Side-chain edits in a minibinder against BcsS

The starting design was a 70-residue minibinder modelled against the cellulose biosynthesis protein BcsS from Hyphomicrobiales. Its first strand lay alongside a strand of the target, with its first helix resting on the adjoining surface. All structures and binding outcomes here were computed, and none was measured.

Target sequence: MIAGARLAAVAAVAFAPPALANGEESEERLPLSTVLFASLEAGPAKTFAAIGMKKALTGGLADSGFRLMVKVGVSQEETQARRPHGTTYKGEAQSLLGYEWRIGSTFLALYGGTDYEGEQHEAAAGSVLLNRYGARLHGDLWMTPLTGTMLQASFYVSTINGRLWGRVAPGWLLPRDMGVGDLYLGPEIEAFREREYGKLRLGLHLTGLRLFGLSWRLSGGWQSTSDRPSEAYATLGLHWQR

Starting binder sequence: GPATLVIVKGFTDENVRENMKIALDMVNPDEYKIVDDDGNIVKAKLEELEDGSVLLTYEYKGEFKELIID

A model of the two together, with the target as the first chain:
């Protein structure tokens, strides 16, 4: 019997902070050094949530320098036809060290470090638990290539299950009379692959919404996976700097 | 150290077989720990047979067991 879907949690990638790209400097007394971020992702059969932190280790977020990134995430998914009925839970954690280059309005970062995934399948007759350990390489890009535009891109690779992930999301600035900050709307494409599972997403994103002192991203569209019919997806991300 | 833990509720041949099918579907590890509801740890050996099925052998409460996992 071939394993069905690997219940891969699609980790929301830490954004290159739009605030650094926008020169968001409400105070000049202390340089901003920390980004806290969280994400939620939902589909008909699966939910995923993550939280994390990026910390400038030298200088501040507006300067090129070393960064520490840590993230934890959890997911829950109902078992599909290839397993006894039950629920699969996954937990993940990463601890990454990297460097971020500021090149004009462009932010580019590359991280490497440890990767962890725990997986647990619960069924009526018992449970199966396993842990996977590995290494991850992670990259982020933010740029404003033309007036009124942005491009956000991210990727990672992991030794865990030969996992690959990438996202590209260009956007166009909406009229400023919206009253909610510099808000970008555009398409997104996201791809995920590991040993026995693949996923492709096509959708729209709304990036840069400022509410409650936070920066928000919303996205949604359609995903095609290797283990079930195409279905809708939705994501919510947030971050703040301090 | 072992990376896979299999917890069986009701340590019967049927339930052991069911949980081992799940474990083999999730991963192909070098070693398994099988645990009953009372916390008894059972070391088990796996052998792949010619037809692609797996033979699971172990000793539990003094009884030697062999189960086929397909």
């Amino acid at each position: 019997m071939i394993a069905g879907a690997r219940l891969a949690a699609v980790a929301a990638v830490a954004f290159a902070p739009p605030a650094l790209a926008n020169g968001e400097e409400s105070e000049e007394r202390l340089p901003l050094s920390t980004v806290l971020f969280a994400s939620l992702e939902a589909g008909p059969a699966k939910t995923f949530a993550a939280i994390g932190m990026k910390k400038a280790l030298t200088g501040g977020l507006a300067d090129s320098g070393f960064r520490l990134m840590v993230k934890v995430g959890v997911s829950q998914e109902e078992t599909q036809a290839r397993r006894p009925h039950g629920t699969t839970y996954k937990g993940e954690a990463q601890s990454l060290l990297g460097y971020e280059w500021r090149i004009g309005s462009t932010f580019l970062a590359l991280y490497g470090g440890t990767d962890y995934e725990g997986e647990q399948h619960e069924a009526a007759a018992g449970s199966v638990l396993l842990n996977r350990y590995g290494a991850r390489l992670h990259g982020d890009l933010w740029m404003t290539p033309l007036t009124g535009t942005m491009l956000q891109a991210s990727f990672y690779v992991s030794t865990i299950n030969g996992r690959l992930w990438g996202r590209v999301a260009p956007g166009w600035l909406l009229p400023r009379d919206m009253g909610v900050g510099d808000l970008y709307l555009g398409p997104e494409i996201e791809a995920f692959r590991e040993r026995e599972y693949g996923k492709l997403r096509l959708g729209l994103h709304l990036t840069g919404l400022r509410l409650f002192g936070l920066s928000w991203r919303l996205s949604g569209g359609w995903q095609s996976t290797s283990d079930r019919p195409s279905e809708a997806y939705a994501t919510l991300g947030l971050h703040w700097q301090r | 150290g072992p990376a896979t833990l299999v917890i069986v509720k009701g340590f019967t041949d049927e339930n052991v077989r069911e949980n081992m099918k799940i474990a083999l579907d999730m991963v192909n590890p070098d070693e398994y720990k099988i645990v009953d509801d009372d916390g008894n740890i059972v070391k088990a050996k796996l052998e792949e047979l010619e037809d692609g099925s797996v033979l699971l052998t172990y000793e539990y409460k003094g009884e030697f067991k062999e189960l086929i996992i397909d």

The binder's L5, I7 and K9 made backbone hydrogen bonds with the target's L129, S127 and A125, respectively. On the binder's helix, N19 hydrogen-bonded to the target backbone, I22 and M26 covered a patch around target V128, and D25 formed a salt bridge with target R83. This design was the first lead, and each mutant was made from, and compared with, the current lead.

Consider first T to S at position 4, which left predicted binding about the same. This loop threonine had grazed target V128, L129 and L130, and serine still brushed the last two. The missing methyl group apparently mattered little.

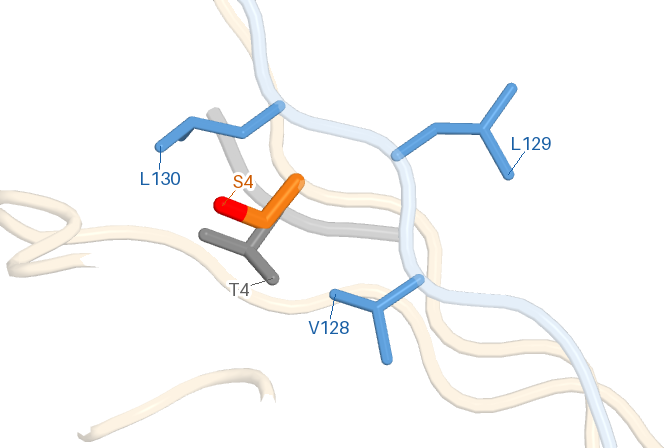
T to S at position 4 near target V128, L129 and L130, with the old side chain gray, the new one orange and target residues blue. Dashes in these pictures mark polar contacts in a single prediction; only those that persist from model to model count as bonds in the text.

D to W at position 25 made predicted binding no different. The salt bridge to target R83 disappeared, while tryptophan lay against target A3, G4, P84 and H121, and binder M26 also reached H121. The new packing may have offset the lost charge pair.

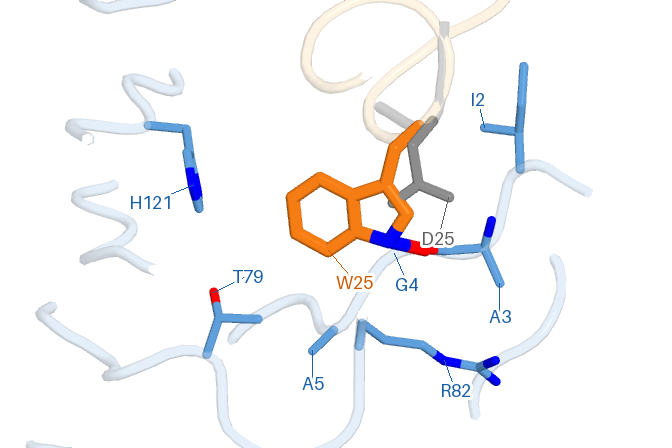
D to W at position 25, with target residues including A3, G4, R82 and H121.

With I to S at position 7, the binder was expected to bind much as before. Side-chain contact with target L129 was lost, but the backbone hydrogen bond to target S127 survived, suggesting that strand pairing mattered more here.

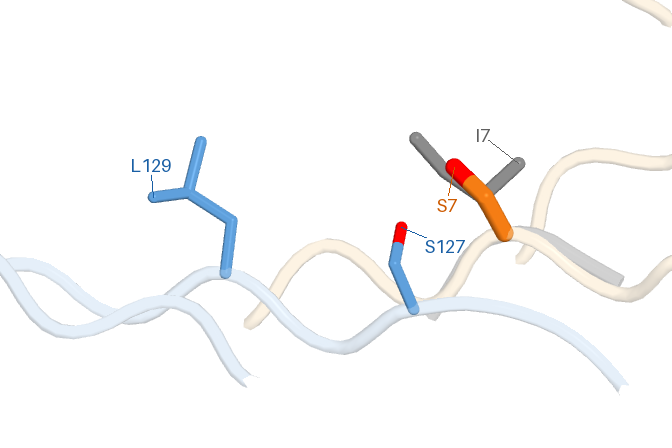
I to S at position 7, beside target S127 and L129.

For this binder, K to N at position 9 with D to Y at position 70 was predicted to be neutral. Asparagine kept lysine's backbone bond to target A125 and its contacts with A125 and G126. Neither residue at position 70 steadily touched the target.

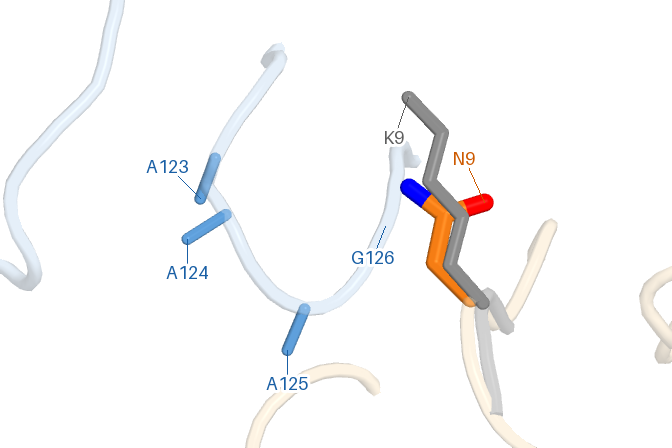
K to N at position 9, beside target A123 through G126.

With E to M at position 18 and V to L at position 27, the modelled grip was hardly tighter or looser. Position 18 eased away from target P84, position 27 traded target L130 for R195, and binder T4 settled against L130. The starting design remained the current lead.

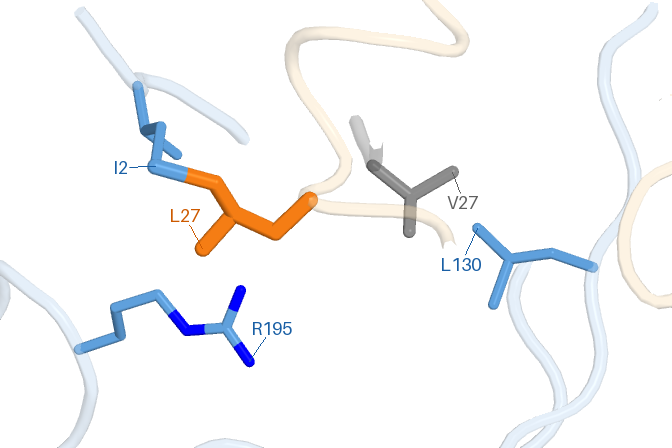
V to L at position 27, with target I2, L130 and R195.

Versus the current lead, the mutant with T to P at position 4 was predicted to be a far stronger binder. Proline rested on target L130, which threonine had only skimmed, and binder M26 gained contact with target H121. Proline's ring offers a nonpolar surface and restricts the backbone, so it may have steadied the entry to the pairing strand. This mutant became the current lead.

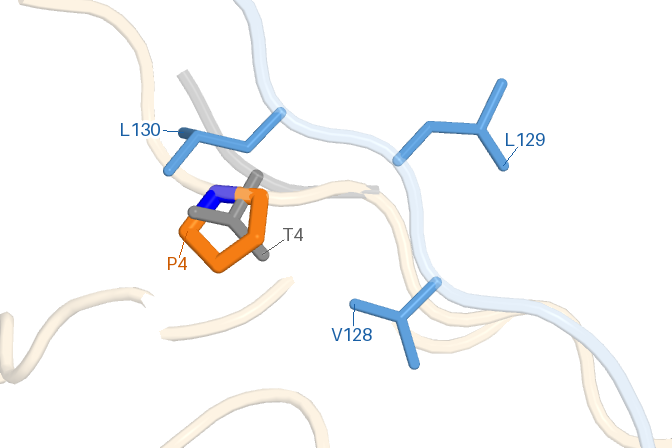
T to P at position 4, with target V128, L129 and L130.

Consider next D to M at position 25, which hurt predicted binding. Methionine still touched target R83 but could not form the salt bridge. Contact with target M1 went too, as did that between binder M26 and target H121. Unlike tryptophan earlier, methionine seemingly offered nothing in exchange for the charge.

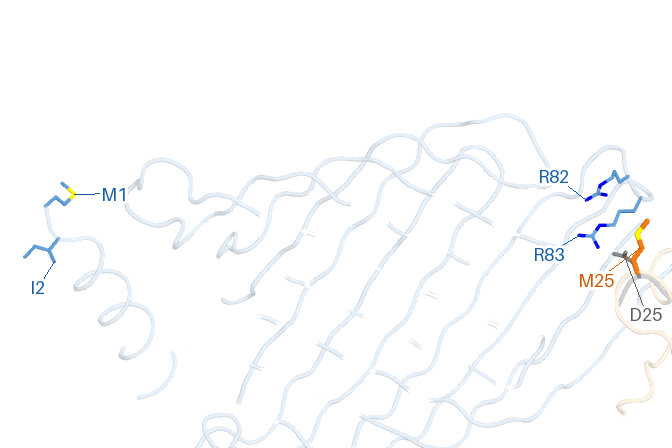
D to M at position 25, with target M1, I2, R82 and R83.

L to F at position 5 with N to L at position 15 made predicted binding far weaker. Phenylalanine kept the backbone bond to target L129, but leucine scarcely reached target A125, where asparagine had rested. Binder N19 lost its hydrogen bond to target S127, and binder I7 came off L129. Either edit could have disturbed the fit along the strand.

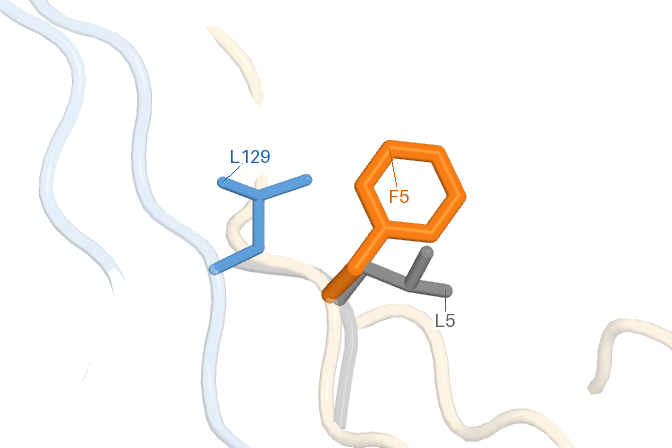
L to F at position 5, beside target L129.

With P to F at position 4, the binder was expected to bind much less readily. Proline had sat on target L130, whereas this mutant could not be placed reliably, so its contacts were unknown. A bulky ring, a freer backbone or both may have been responsible.

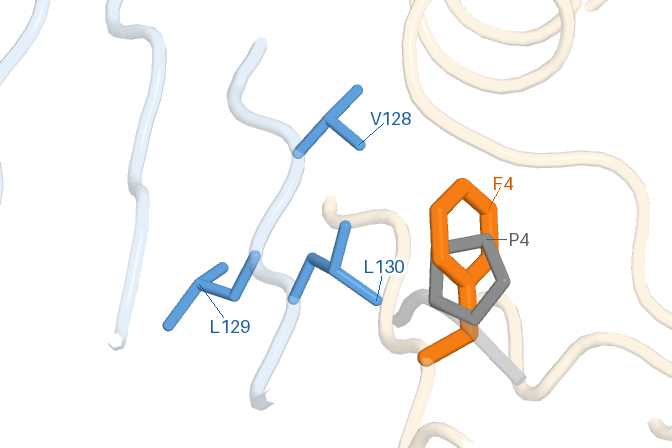
P to F at position 4, with target V128, L129 and L130.

For this binder, K to W at position 9 greatly hindered predicted binding. Lysine had made a backbone bond to target A125, and no trustworthy arrangement emerged with tryptophan. Since asparagine had been tolerated, bulk beside the target loop was a likelier problem than lost charge.

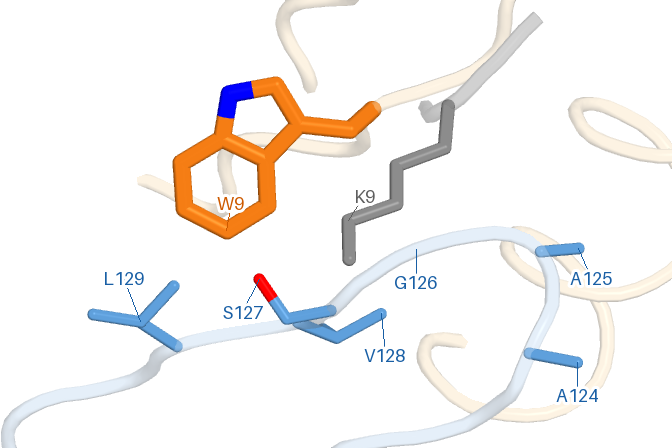
K to W at position 9, overlaid on the earlier design's pose, with target A124 through L129.

With P to I at position 4 and I to V at position 22, the modelled grip was looser than before. The new isoleucine still lay on target L130, and valine kept target P84, H121 and V128 while adding R83. Binder M26 lost target H121. These small shifts did not clearly explain the decline or assign it to either edit.

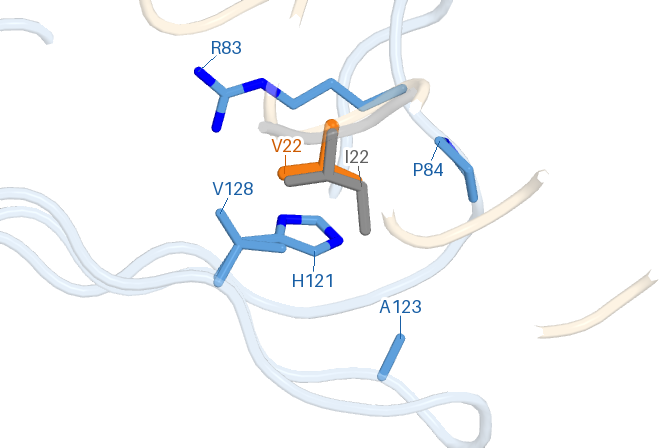
I to V at position 22, with target R83, P84, H121 and V128.

Versus the current lead, the mutant with P to V at position 4 was predicted to be the weaker binder. Valine only grazed target V128, L129 and L130, as the similarly shaped threonine had. Binder I22 lost target P84, and binder D25 lost its salt bridge to target R83. Being small and nonpolar was apparently not enough to replace proline.

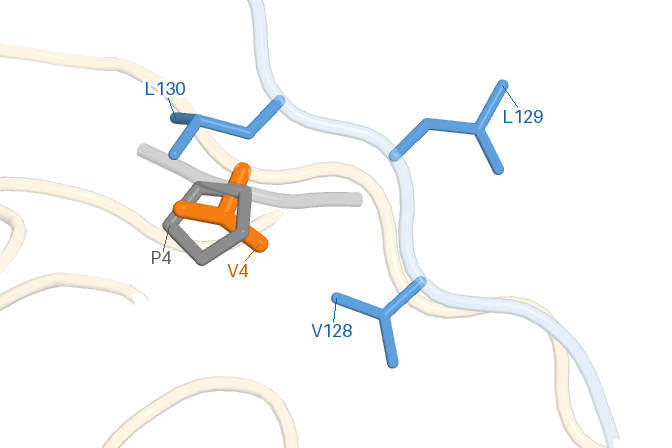
P to V at position 4, with target V128, L129 and L130.

Now take P to Y at position 4 with D to E at position 25, which together hurt predicted binding badly. The old residues had engaged target L130, M1 and R83, but the mutant's placement was too uncertain to read. Glutamate kept the negative charge, and tyrosine resembled the earlier phenylalanine, which cast suspicion on position 4 without isolating it.

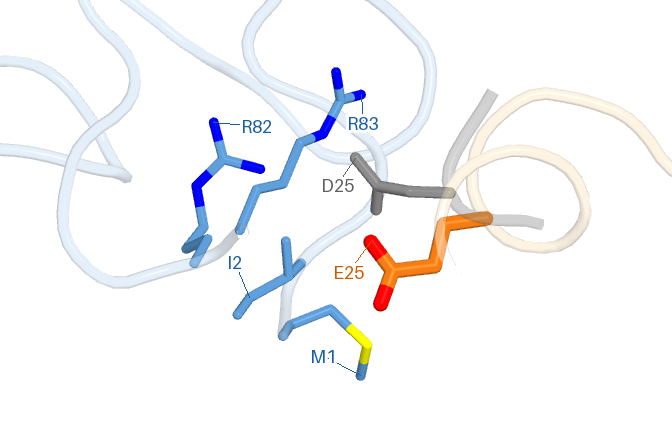
D to E at position 25, with target M1, I2, R82 and R83.

L to I at position 24 made predicted binding stronger. Neither side chain had a lasting contact with the target, and binder E18 actually lost touch with target P84, so the contacts did not explain the gain. The different branching may have adjusted the helix's packing within the binder. The edit joined P4 in the current lead.

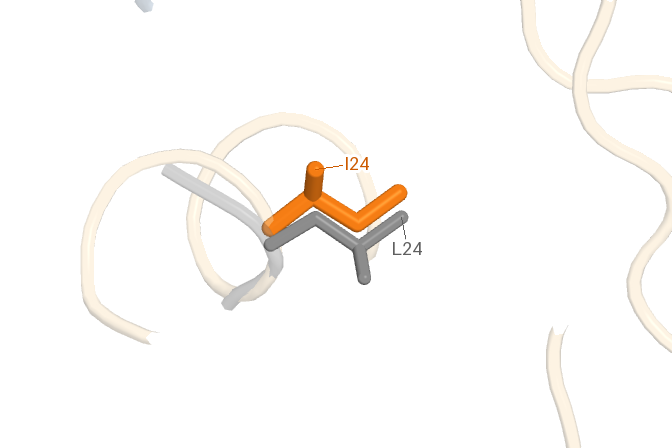
L to I at position 24, with no target residue near enough to draw.

With P to A at position 2 and I to V at position 22, the binder was expected to bind more readily. Proline had brushed target L130 and N131, and alanine brushed only L130. Valine again added target R83 to its neighbours. Binder I7 gained packing against target S127 and binder E18 regained target P84, although binder M26 lost target H121. Neither edit could take sole credit, especially as V22 had also appeared in a losing pair. Both were carried forward.

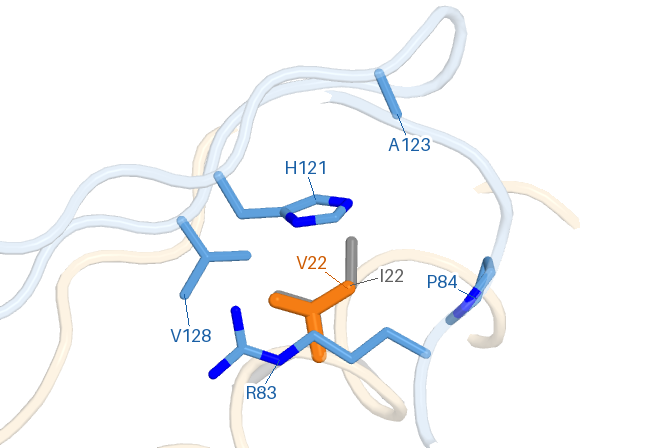
I to V at position 22, among target R83, P84, H121, A123 and V128.

For this binder, V to L at position 22 severely hindered predicted binding. Leucine kept target H121 and V128 but lost R83 and P84. Binder K21 also left P84, and binder D25 lost a salt bridge that the current lead made with target R82. Valine and isoleucine both branch next to the backbone, and leucine's more distant branch may have shifted the helix off this target loop.

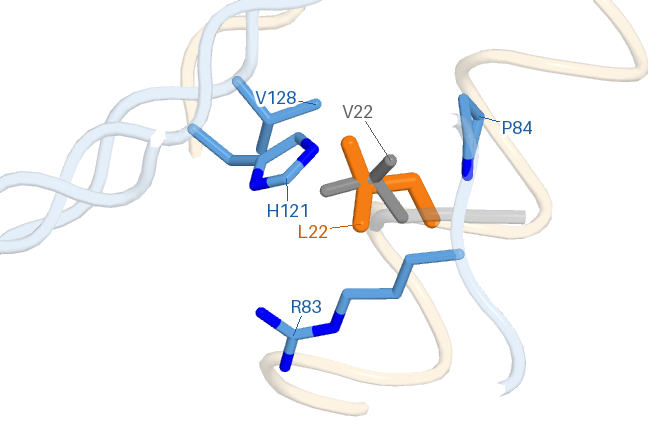
V to L at position 22, with target R83, P84, H121 and V128.

The best design overall carried P to A at position 2, T to P at position 4, I to V at position 22 and L to I at position 24. It was predicted to bind far better than the start, with a confidently modelled interface.

Final binder sequence: GAAPLVIVKGFTDENVRENMKVAIDMVNPDEYKIVDDDGNIVKAKLEELEDGSVLLTYEYKGEFKELIID

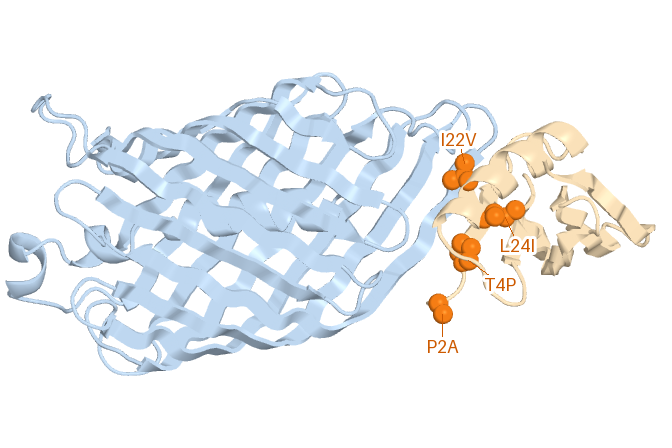
The whole final complex, with the target pale blue, the binder pale orange and side chains that differ from the start as orange spheres.

The predictions favored a binder that paired its backbone at positions 5, 7 and 9 with target L129, S127 and A125, supported by hydrogen bonds from binder N19. Nonpolar binder residues V6, M26 and V27 covered target V128 and L130. The clearest preference was proline at position 4, against target L130. On the helix, the favored combination was a compact, beta-branched valine at 22 against target R83, P84, H121 and V128, isoleucine at 24, and aspartate at 25 facing target R82 and R83, although valine's gain came only alongside alanine at 2. The predictions argued against aromatics or valine at position 4, tryptophan at 9, leucine at 22, methionine at 25, and phenylalanine at 5 combined with leucine at 15.